Reading the interface between a minibinder and choline kinase

The surface this binder covers on choline kinase from Campylobacterota has two main parts: a helix at the end of the chain, bearing aromatic side chains and a lysine, and a stretch of strand and loop near the beginning. Our 86-residue minibinder lays two helices across them.

Target sequence: MIARLKKHLFFKNKTIDSCTLLENQGYCNENYLVVANGVKYIVRKLLQEDIDRDFEWKVQNVTYKQGIAAEPLVFDKANGFMVFAFLEGEHKRKLDKNDVQCLAETLKKLHSISIDAKPIELQIKNKTDEVQKAFKTIENYPKEYVLCHNDLNPQNIFFPNDVKFIDFEYASVNDRYFDLACVCVEFGLNQADEAYMLVSYFGKIEWEKEKLKAYKVIYKALCKQWFYTC

Starting binder: GKAEIIAELEALLEVMEALVKRLQREYRELLERKREAEKRYKGDPRKLAAIVAEIDEQPEEVYESYKRLMEARRAVLRALQRLYQS

The two are predicted to dock like this:
Amino acid sequence: MIARLKKHLFFKNKTIDSCTLLENQGYCNENYLVVANGVKYIVRKLLQEDIDRDFEWKVQNVTYKQGIAAEPLVFDKANGFMVFAFLEGEHKRKLDKNDVQCLAETLKKLHSISIDAKPIELQIKNKTDEVQKAFKTIENYPKEYVLCHNDLNPQNIFFPNDVKFIDFEYASVNDRYFDLACVCVEFGLNQADEAYMLVSYFGKIEWEKEKLKAYKVIYKALCKQWFYTC
Amino acid sequence: GKAEIIAELEALLEVMEALVKRLQREYRELLERKREAEKRYKGDPRKLAAIVAEIDEQPEEVYESYKRLMEARRAVLRALQRLYQS
Repeated sequence: MIARLKKHLFFKNKTIDSCTLLENQGYCNENYLVVANGVKYIVRKLLQEDIDRDFEWKVQNVTYKQGIAAEPLVFDKANGFMVFAFLEGEHKRKLDKNDVQCLAETLKKLHSISIDAKPIELQIKNKTDEVQKAFKTIENYPKEYVLCHNDLNPQNIFFPNDVKFIDFEYASVNDRYFDLACVCVEFGLNQADEAYMLVSYFGKIEWEKEKLKAYKVIYKALCKQWFYTC
Repeated sequence: GKAEIIAELEALLEVMEALVKRLQREYRELLERKREAEKRYKGDPRKLAAIVAEIDEQPEEVYESYKRLMEARRAVLRALQRLYQS
């Protein structure tokens, strides 16, 4: 990793004091804590070539301007990395009520960003009957297209209070319920915590329960597909 | 010492990376066998159902093994972070 970073002018004349692989979920992405001339950076190693990195970089910039993501510093396409300012905080697997509320607020900010992009078409190659039923179910609801992160696992979220997201490589225009389902599944929210998150997010006690349930099924199936295609 | 423990944990991460890739290949192979069976026996629903039922449990077992491996990998990474910071 260090030799790769040294190819870019940003690092070429710096002393790289350390380069530490951070805790990641999944094998398709890697984030490093890099200390150079005493300054901490987050370095993202770009592992997949079929990802639109220009779109990812655009999303990183707009989310930073909304105060929900790290400052983008370097995009080195040729050497396959991105550099961000260091984020304070911790990754949490168990959320208290304040964590859930702050996460909901950051989700609202993300989903309020206007971006001009074609909505993603969710595709699962090996559909079970359950997955097919879930796709049929979501057809019964209007599409609520927003900018979605699409990968809101605990390792991509920094707590507490001023909750921030990292790793926008899978971001797209998608139905808001996909991100909501992802959070529910990844944090293992029981019915009470799920309701609290959704009330905090929507500002009301009603939402499309069957739509959410269907997106949980679709999300889980996509996680398996991501596992075997990486 | 500390340096030796770090080196061993870093070597373990390399082994875990190889195991992840093996699990990914195994899962892909099982899905391909299912796809081949669906193609070969699409005119014989009873035989197709029997073959698919026999192989459907194996991809789930591979995915569960992957999840357990990733849990272990996270623990190794957390240990390394503490050692680097100490």

Every structure and binding effect here is computed, and only experiments could confirm them. Each round mutates the baseline, meaning the best design so far. Mutations always belong to the binder, and target residues are identified as such.

Round 1 combines E36K in helix 1 with D56E and Q81Y in helix 2. Of the old residues, only Q81 steadily touches the target, at T20. Would you classify the effect on affinity as enhancing, neutral or detrimental?

Prediction: Enhancing, and all three mutations enter the baseline. The binder shifts, and Y81 settles against target L22, H91 and F158. A broad ring plausibly suits that largely nonpolar patch, though the tyrosine is not tested alone.

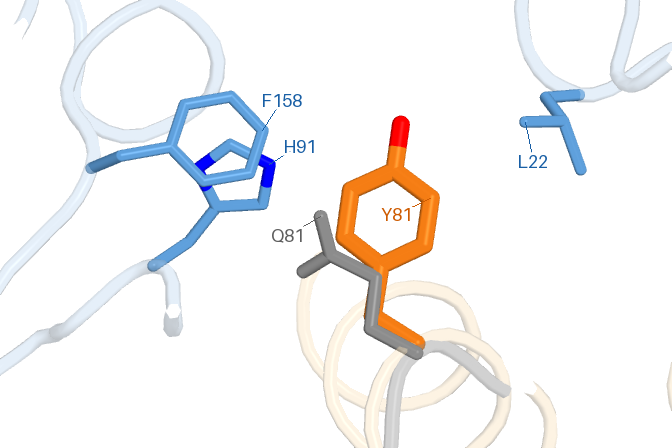
Q81Y near target L22, H91 and F158, with the old binder laid onto the new pose, the old side chain gray, the new one orange and target residues blue. Only one of the repeated predictions is pictured each time, with dashes for its possible hydrogen bonds; only those that persist from model to model count as bonds in the text.

Round 2 brings Y27K and Q85W. Binder Y27, in helix 1, rests on target F227 and Y228. Q85, ending helix 2, meets target F86 and E88 and hydrogen-bonds to the backbone of target G89. Is this a gain or a loss for binding, in your view?

Prediction: Seemingly a large loss, and the binder cannot be placed reliably. Lysine may be a poor substitute for a ring among aromatic neighbours, but the bulky tryptophan could also be responsible.

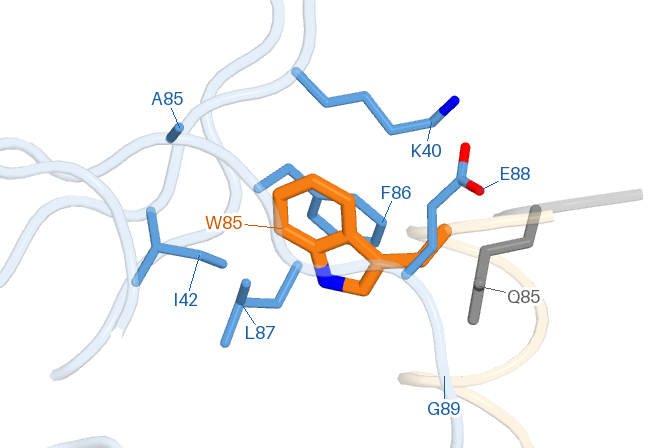
Q85W, laid onto the earlier pose, among target residues including F86, E88 and G89.

Round 3 pairs R35K with R78M. R35 in helix 1 grazes target N126, while R78 in helix 2 lies against target H91 and K92. How do these substitutions alter the interaction?

Prediction: It is greatly diminished, with no dependable bound arrangement. R35K keeps its charge and has little contact to lose, so suspicion falls on R78M, without proof.

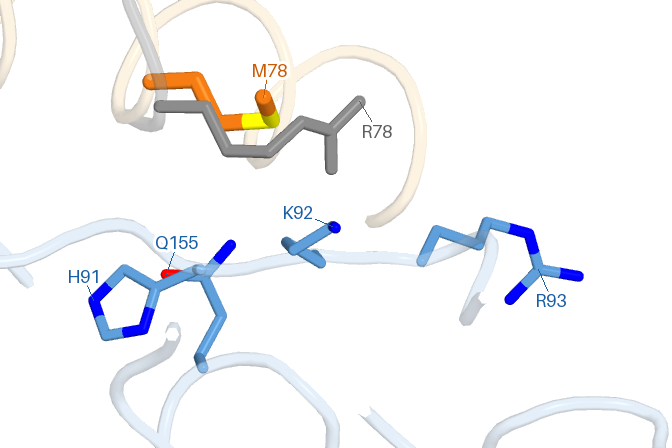
R78M with target H91, K92, R93 and Q155.

Round 4 makes one mutation, R82N, where the helix 2 arginine forms a salt bridge with target E90. Is the effect enhancing, neutral or detrimental?

Prediction: Detrimental, so the arginine stays. N82 only brushes target E90, presumably because a short, neutral amide supplies neither the reach nor the charge for that pairing.

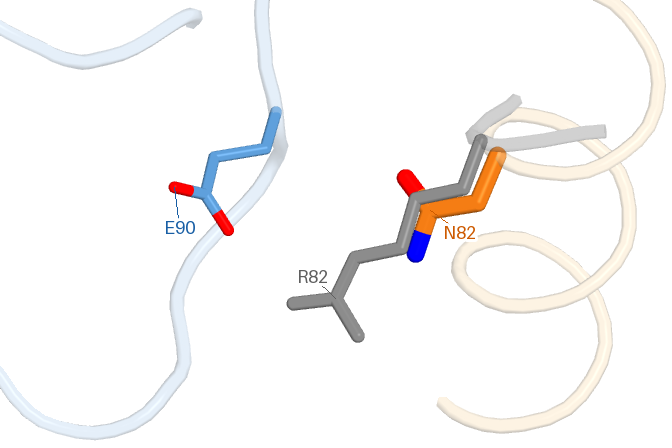
R82N beside target E90.

Round 5 tries Y63R. This helix 2 tyrosine sits against target K224 and F227. Would you call it a gain or a loss?

Prediction: Apparently a heavy loss, leaving the binder's position uncertain. Arginine removes a ring from beside target F227 and would bring positive charge toward target K224, and both changes probably hurt.

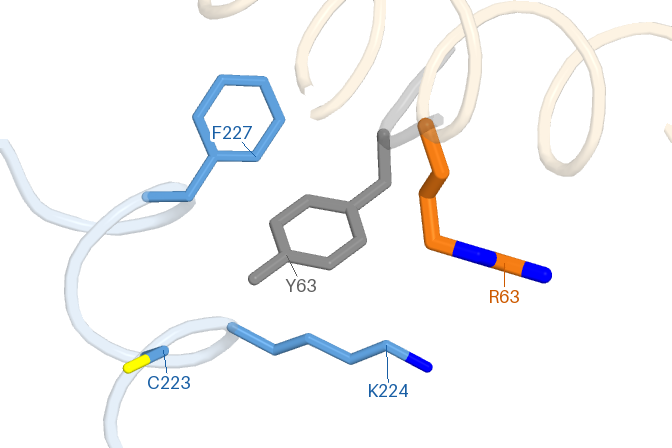
Y63R, laid onto the earlier pose, with target C223, K224 and F227.

Round 6 introduces P59M in helix 2, where the proline has no lasting contact with the target. What happens to the interaction?

Prediction: It is enhanced, and M59 joins the baseline. The methionine makes no steady contact either, but binder L23 now reaches target F227 and binder Y27 reaches target K224, while Q24 loses a hydrogen bond to target C230. Proline disrupts helical hydrogen bonding, so replacing it may help the helices seat themselves.

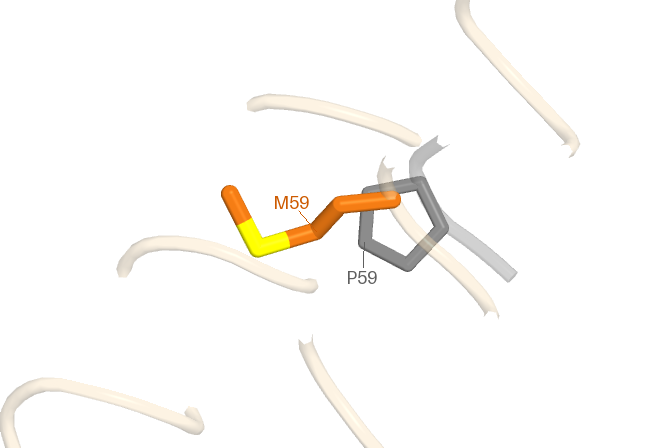
P59M, with no target residue near enough to draw.

Round 7 tests R28F. In helix 1, R28 leans on target Y228 and hydrogen-bonds to its backbone. How would you classify this one: enhancing, neutral or detrimental?

Prediction: Detrimental. F28 finds no stable partner, and the binder moves. Phenylalanine's side chain cannot donate a hydrogen bond, which likely matters more here than offering a ring to an aromatic neighbour.

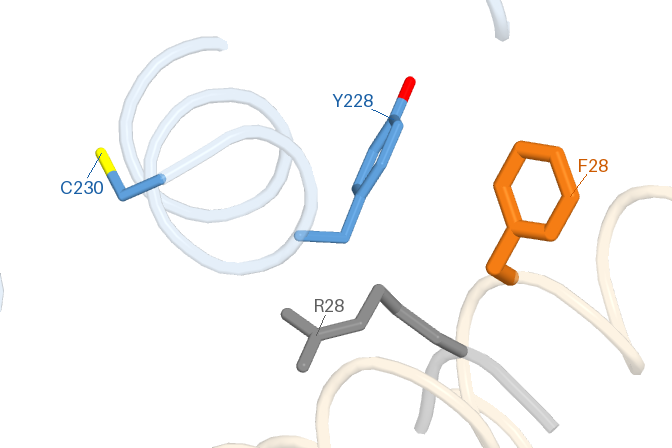
R28F with target Y228 and C230.

Round 8 combines Y27M and E60Y. Binder Y27 touches target K224, F227 and Y228, and E60 in helix 2 forms a salt bridge with that same lysine. Do you expect a gain or a loss?

Prediction: Seemingly a large loss. M27 still meets both target rings, but Y60 holds nothing steadily, and binder Q24 and R28 lose their hydrogen bonds to the target backbone. Nonpolar contact alone appears insufficient here, although we cannot divide the blame between the mutations.

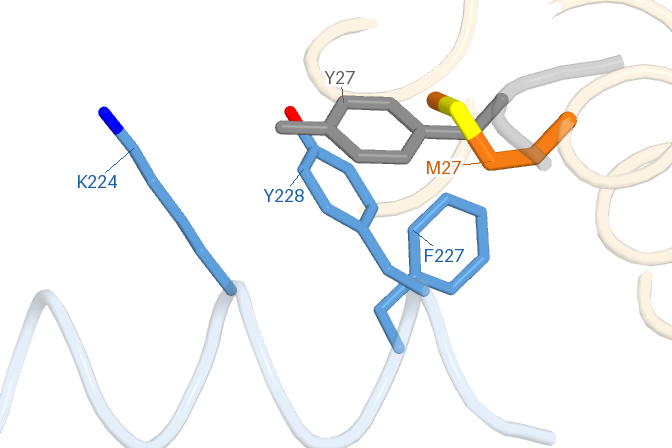
Y27M with target K224, F227 and Y228.

Round 9 makes E60Q and Y66Q. E60 pairs with target K224, and Y66, further along helix 2, rests on target F227. How does the interaction respond?

Prediction: It is sharply diminished, and no trustworthy placement emerges. Giving up a charge pair and an aromatic contact on the same target helix is a likely cause.

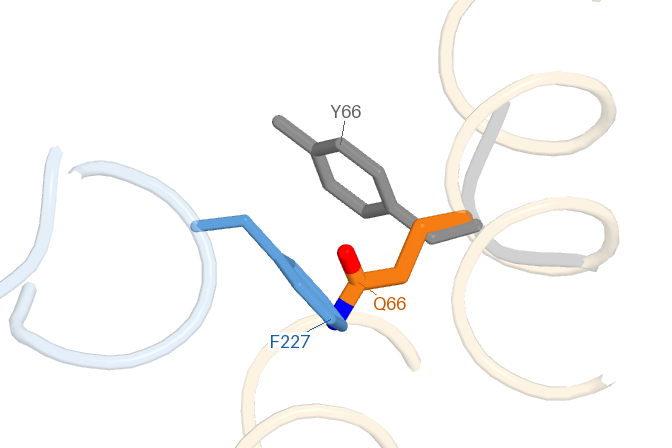
Y66Q, laid onto the earlier pose, beside target F227.

Round 10 changes only the partner of target K224, through E60R. Enhancing, neutral or detrimental?

Prediction: Detrimental. R60 makes no sustained contact, and binder Y27 also loses touch with the lysine. This single mutation supports the inference that position 60 needs negative charge, which fits the tyrosine and glutamine variants too.

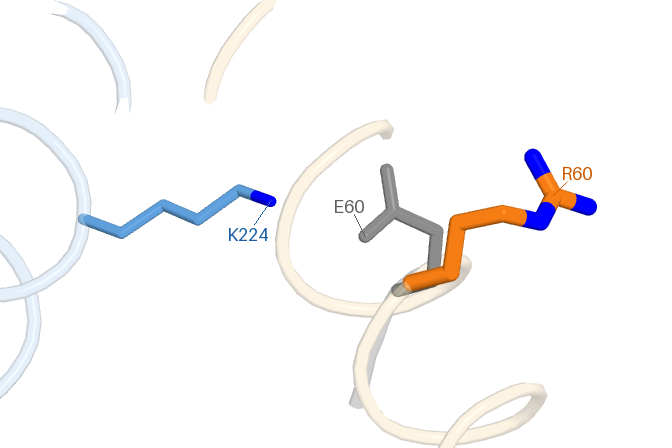
E60R beside target K224.

Round 11 pairs E17K with Y66F. E17 in helix 1 touches target N24, and Y66 lies against target F227. In your view, does binding gain or lose?

Prediction: Seemingly it gains, and both mutations are carried forward. The binder shifts, K17 has no steady partner, and F66 touches the target's Y27 as well as its F227. Dropping the hydroxyl may let the ring fit better between them, though the charge reversal at position 17 could contribute.

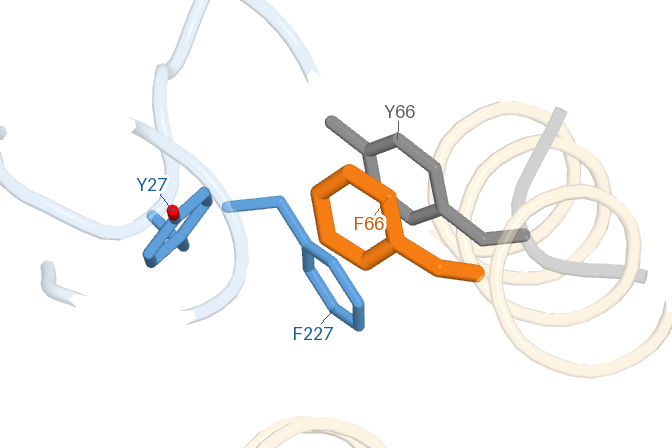
Y66F with target Y27 and F227.

Round 12 brings F66I and Q85D. F66 contacts those two target rings, while Q85 now just skims target T20. What do these substitutions do to the interaction?

Prediction: It is greatly diminished. In a shifted pose, I66 keeps only target F227, binder L23 and Y27 lose that residue, and D85 has no lasting contact. Branched isoleucine probably cannot span what a flat ring does, but the added negative charge may also matter.

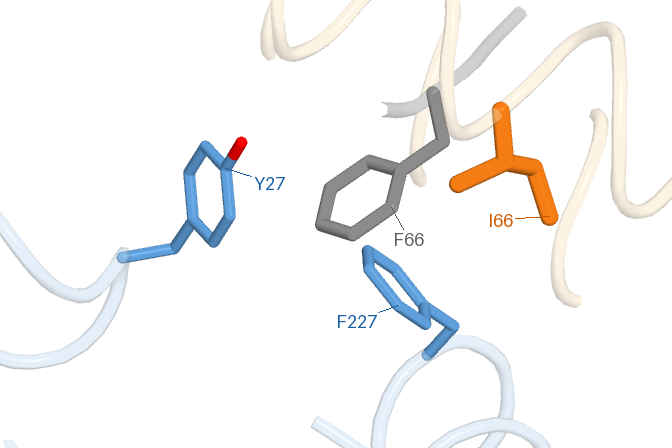
F66I with target Y27 and F227.

Round 13 tries F66T and Y84T, replacing the ring that meets target Y27 and F227 and the helix 2 ring that rests on target T20. Is that enhancing, neutral or detrimental?

Prediction: Strongly detrimental. T66 hydrogen-bonds to target Y228 but gives up both earlier contacts, and T84 scarcely reaches target T20. The new bond seems poor compensation for the lost aromatic surface, whichever mutation costs more.

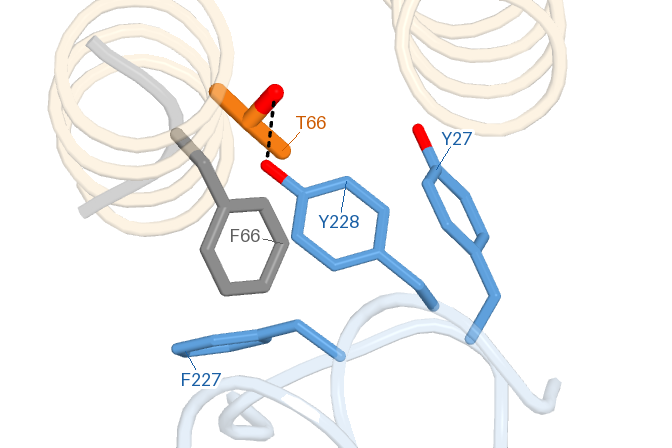
F66T with target Y27, F227 and Y228.

Round 14 makes K47R and Q85N, both in helix 2. K47 has no regular target partner, and Q85 lightly touches target T20. A gain or a loss, would you say?

Prediction: Seemingly neither; it is a wash, and the baseline stands. R47 stays unengaged and N85 still grazes target T20, as we might expect of conservative changes at the margins.

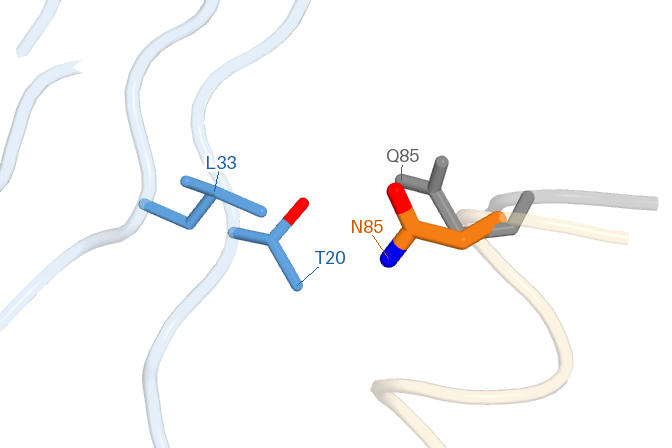
Q85N with target T20 and L33.

Round 15 tests L77I. This helix 2 leucine nestles against target L21, E23 and Q25. How does its isomer alter the interaction?

Prediction: It is diminished. The binder shifts, and I77 makes only glancing contact with target E23 and Q155. A salt bridge gained between binder R74 and target E186 does not make up the difference. Branching nearer the backbone probably spoils the fit.

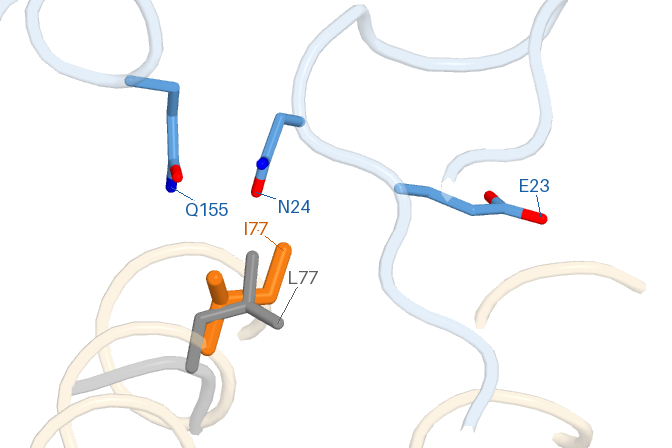
L77I with target E23, N24 and Q155, the old binder laid onto the new pose.

Round 16 combines R74N and Y81W in helix 2. R74 touches target Q155 and sits near the like-charged target R93, while Y81 now lies on target L22 and L33. Would you classify the pair as enhancing, neutral or detrimental?

Prediction: About neutral, so neither is kept. The pose shifts, with N74 still on target Q155. W81 meets target F86 and F158 and hydrogen-bonds to the backbone of target G89. One repulsion disappears, but binder E14 now approaches target E23, so gains and costs may cancel.

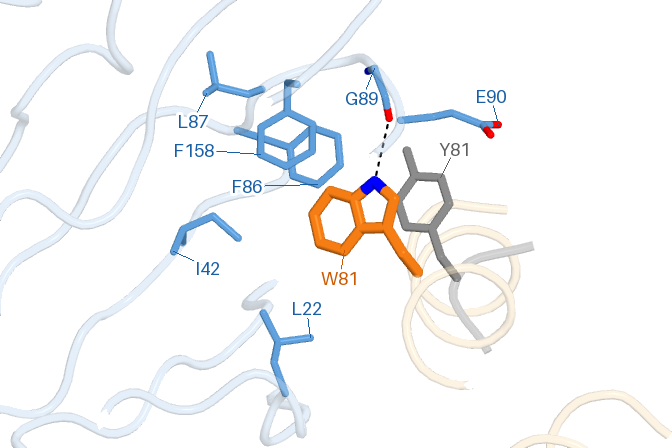
Y81W among target residues including L22, F86, G89 and F158, the old binder laid onto the new pose.

The best design overall is the baseline from round 11, carrying E17K, E36K, D56E, P59M, Y66F and Q81Y. It is predicted to bind far better than the starting design, and its interface is modelled with confidence.

Final binder: GKAEIIAELEALLEVMKALVKRLQREYRELLERKRKAEKRYKGDPRKLAAIVAEIEEQMEEVYESFKRLMEARRAVLRALYRLYQS

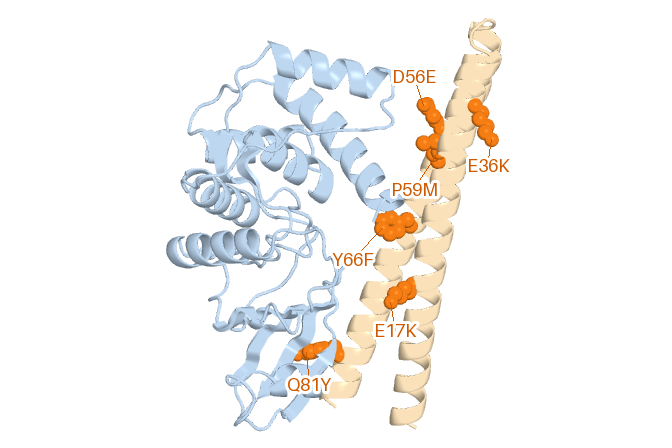
The whole final complex, with the target pale blue, the binder pale orange and side chains that differ from the start as orange spheres.

What, then, does this target want? The predictions favor aromatic rings at binder positions 27, 63 and 66, gathered around target F227 and supported by nonpolar L23 and V62. Only position 63 is tested alone, but every variant that removes one of these rings fares far worse. They also favor glutamate at 60, facing target K224, and arginine at 28, which joins Q24 in hydrogen-bonding to the backbone at the target's far end.

On the strand and loop patch, the predictions favor leucine at 77 and, less certainly, a ring at 81, tyrosine at 84 and arginine at 78, which finally pairs with target E23. Away from direct contact, they prefer methionine to proline at 59. They argue against positive charge facing target K224, against trading a hydrogen bond or salt bridge for a side chain that cannot make it, and against treating leucine and isoleucine as interchangeable.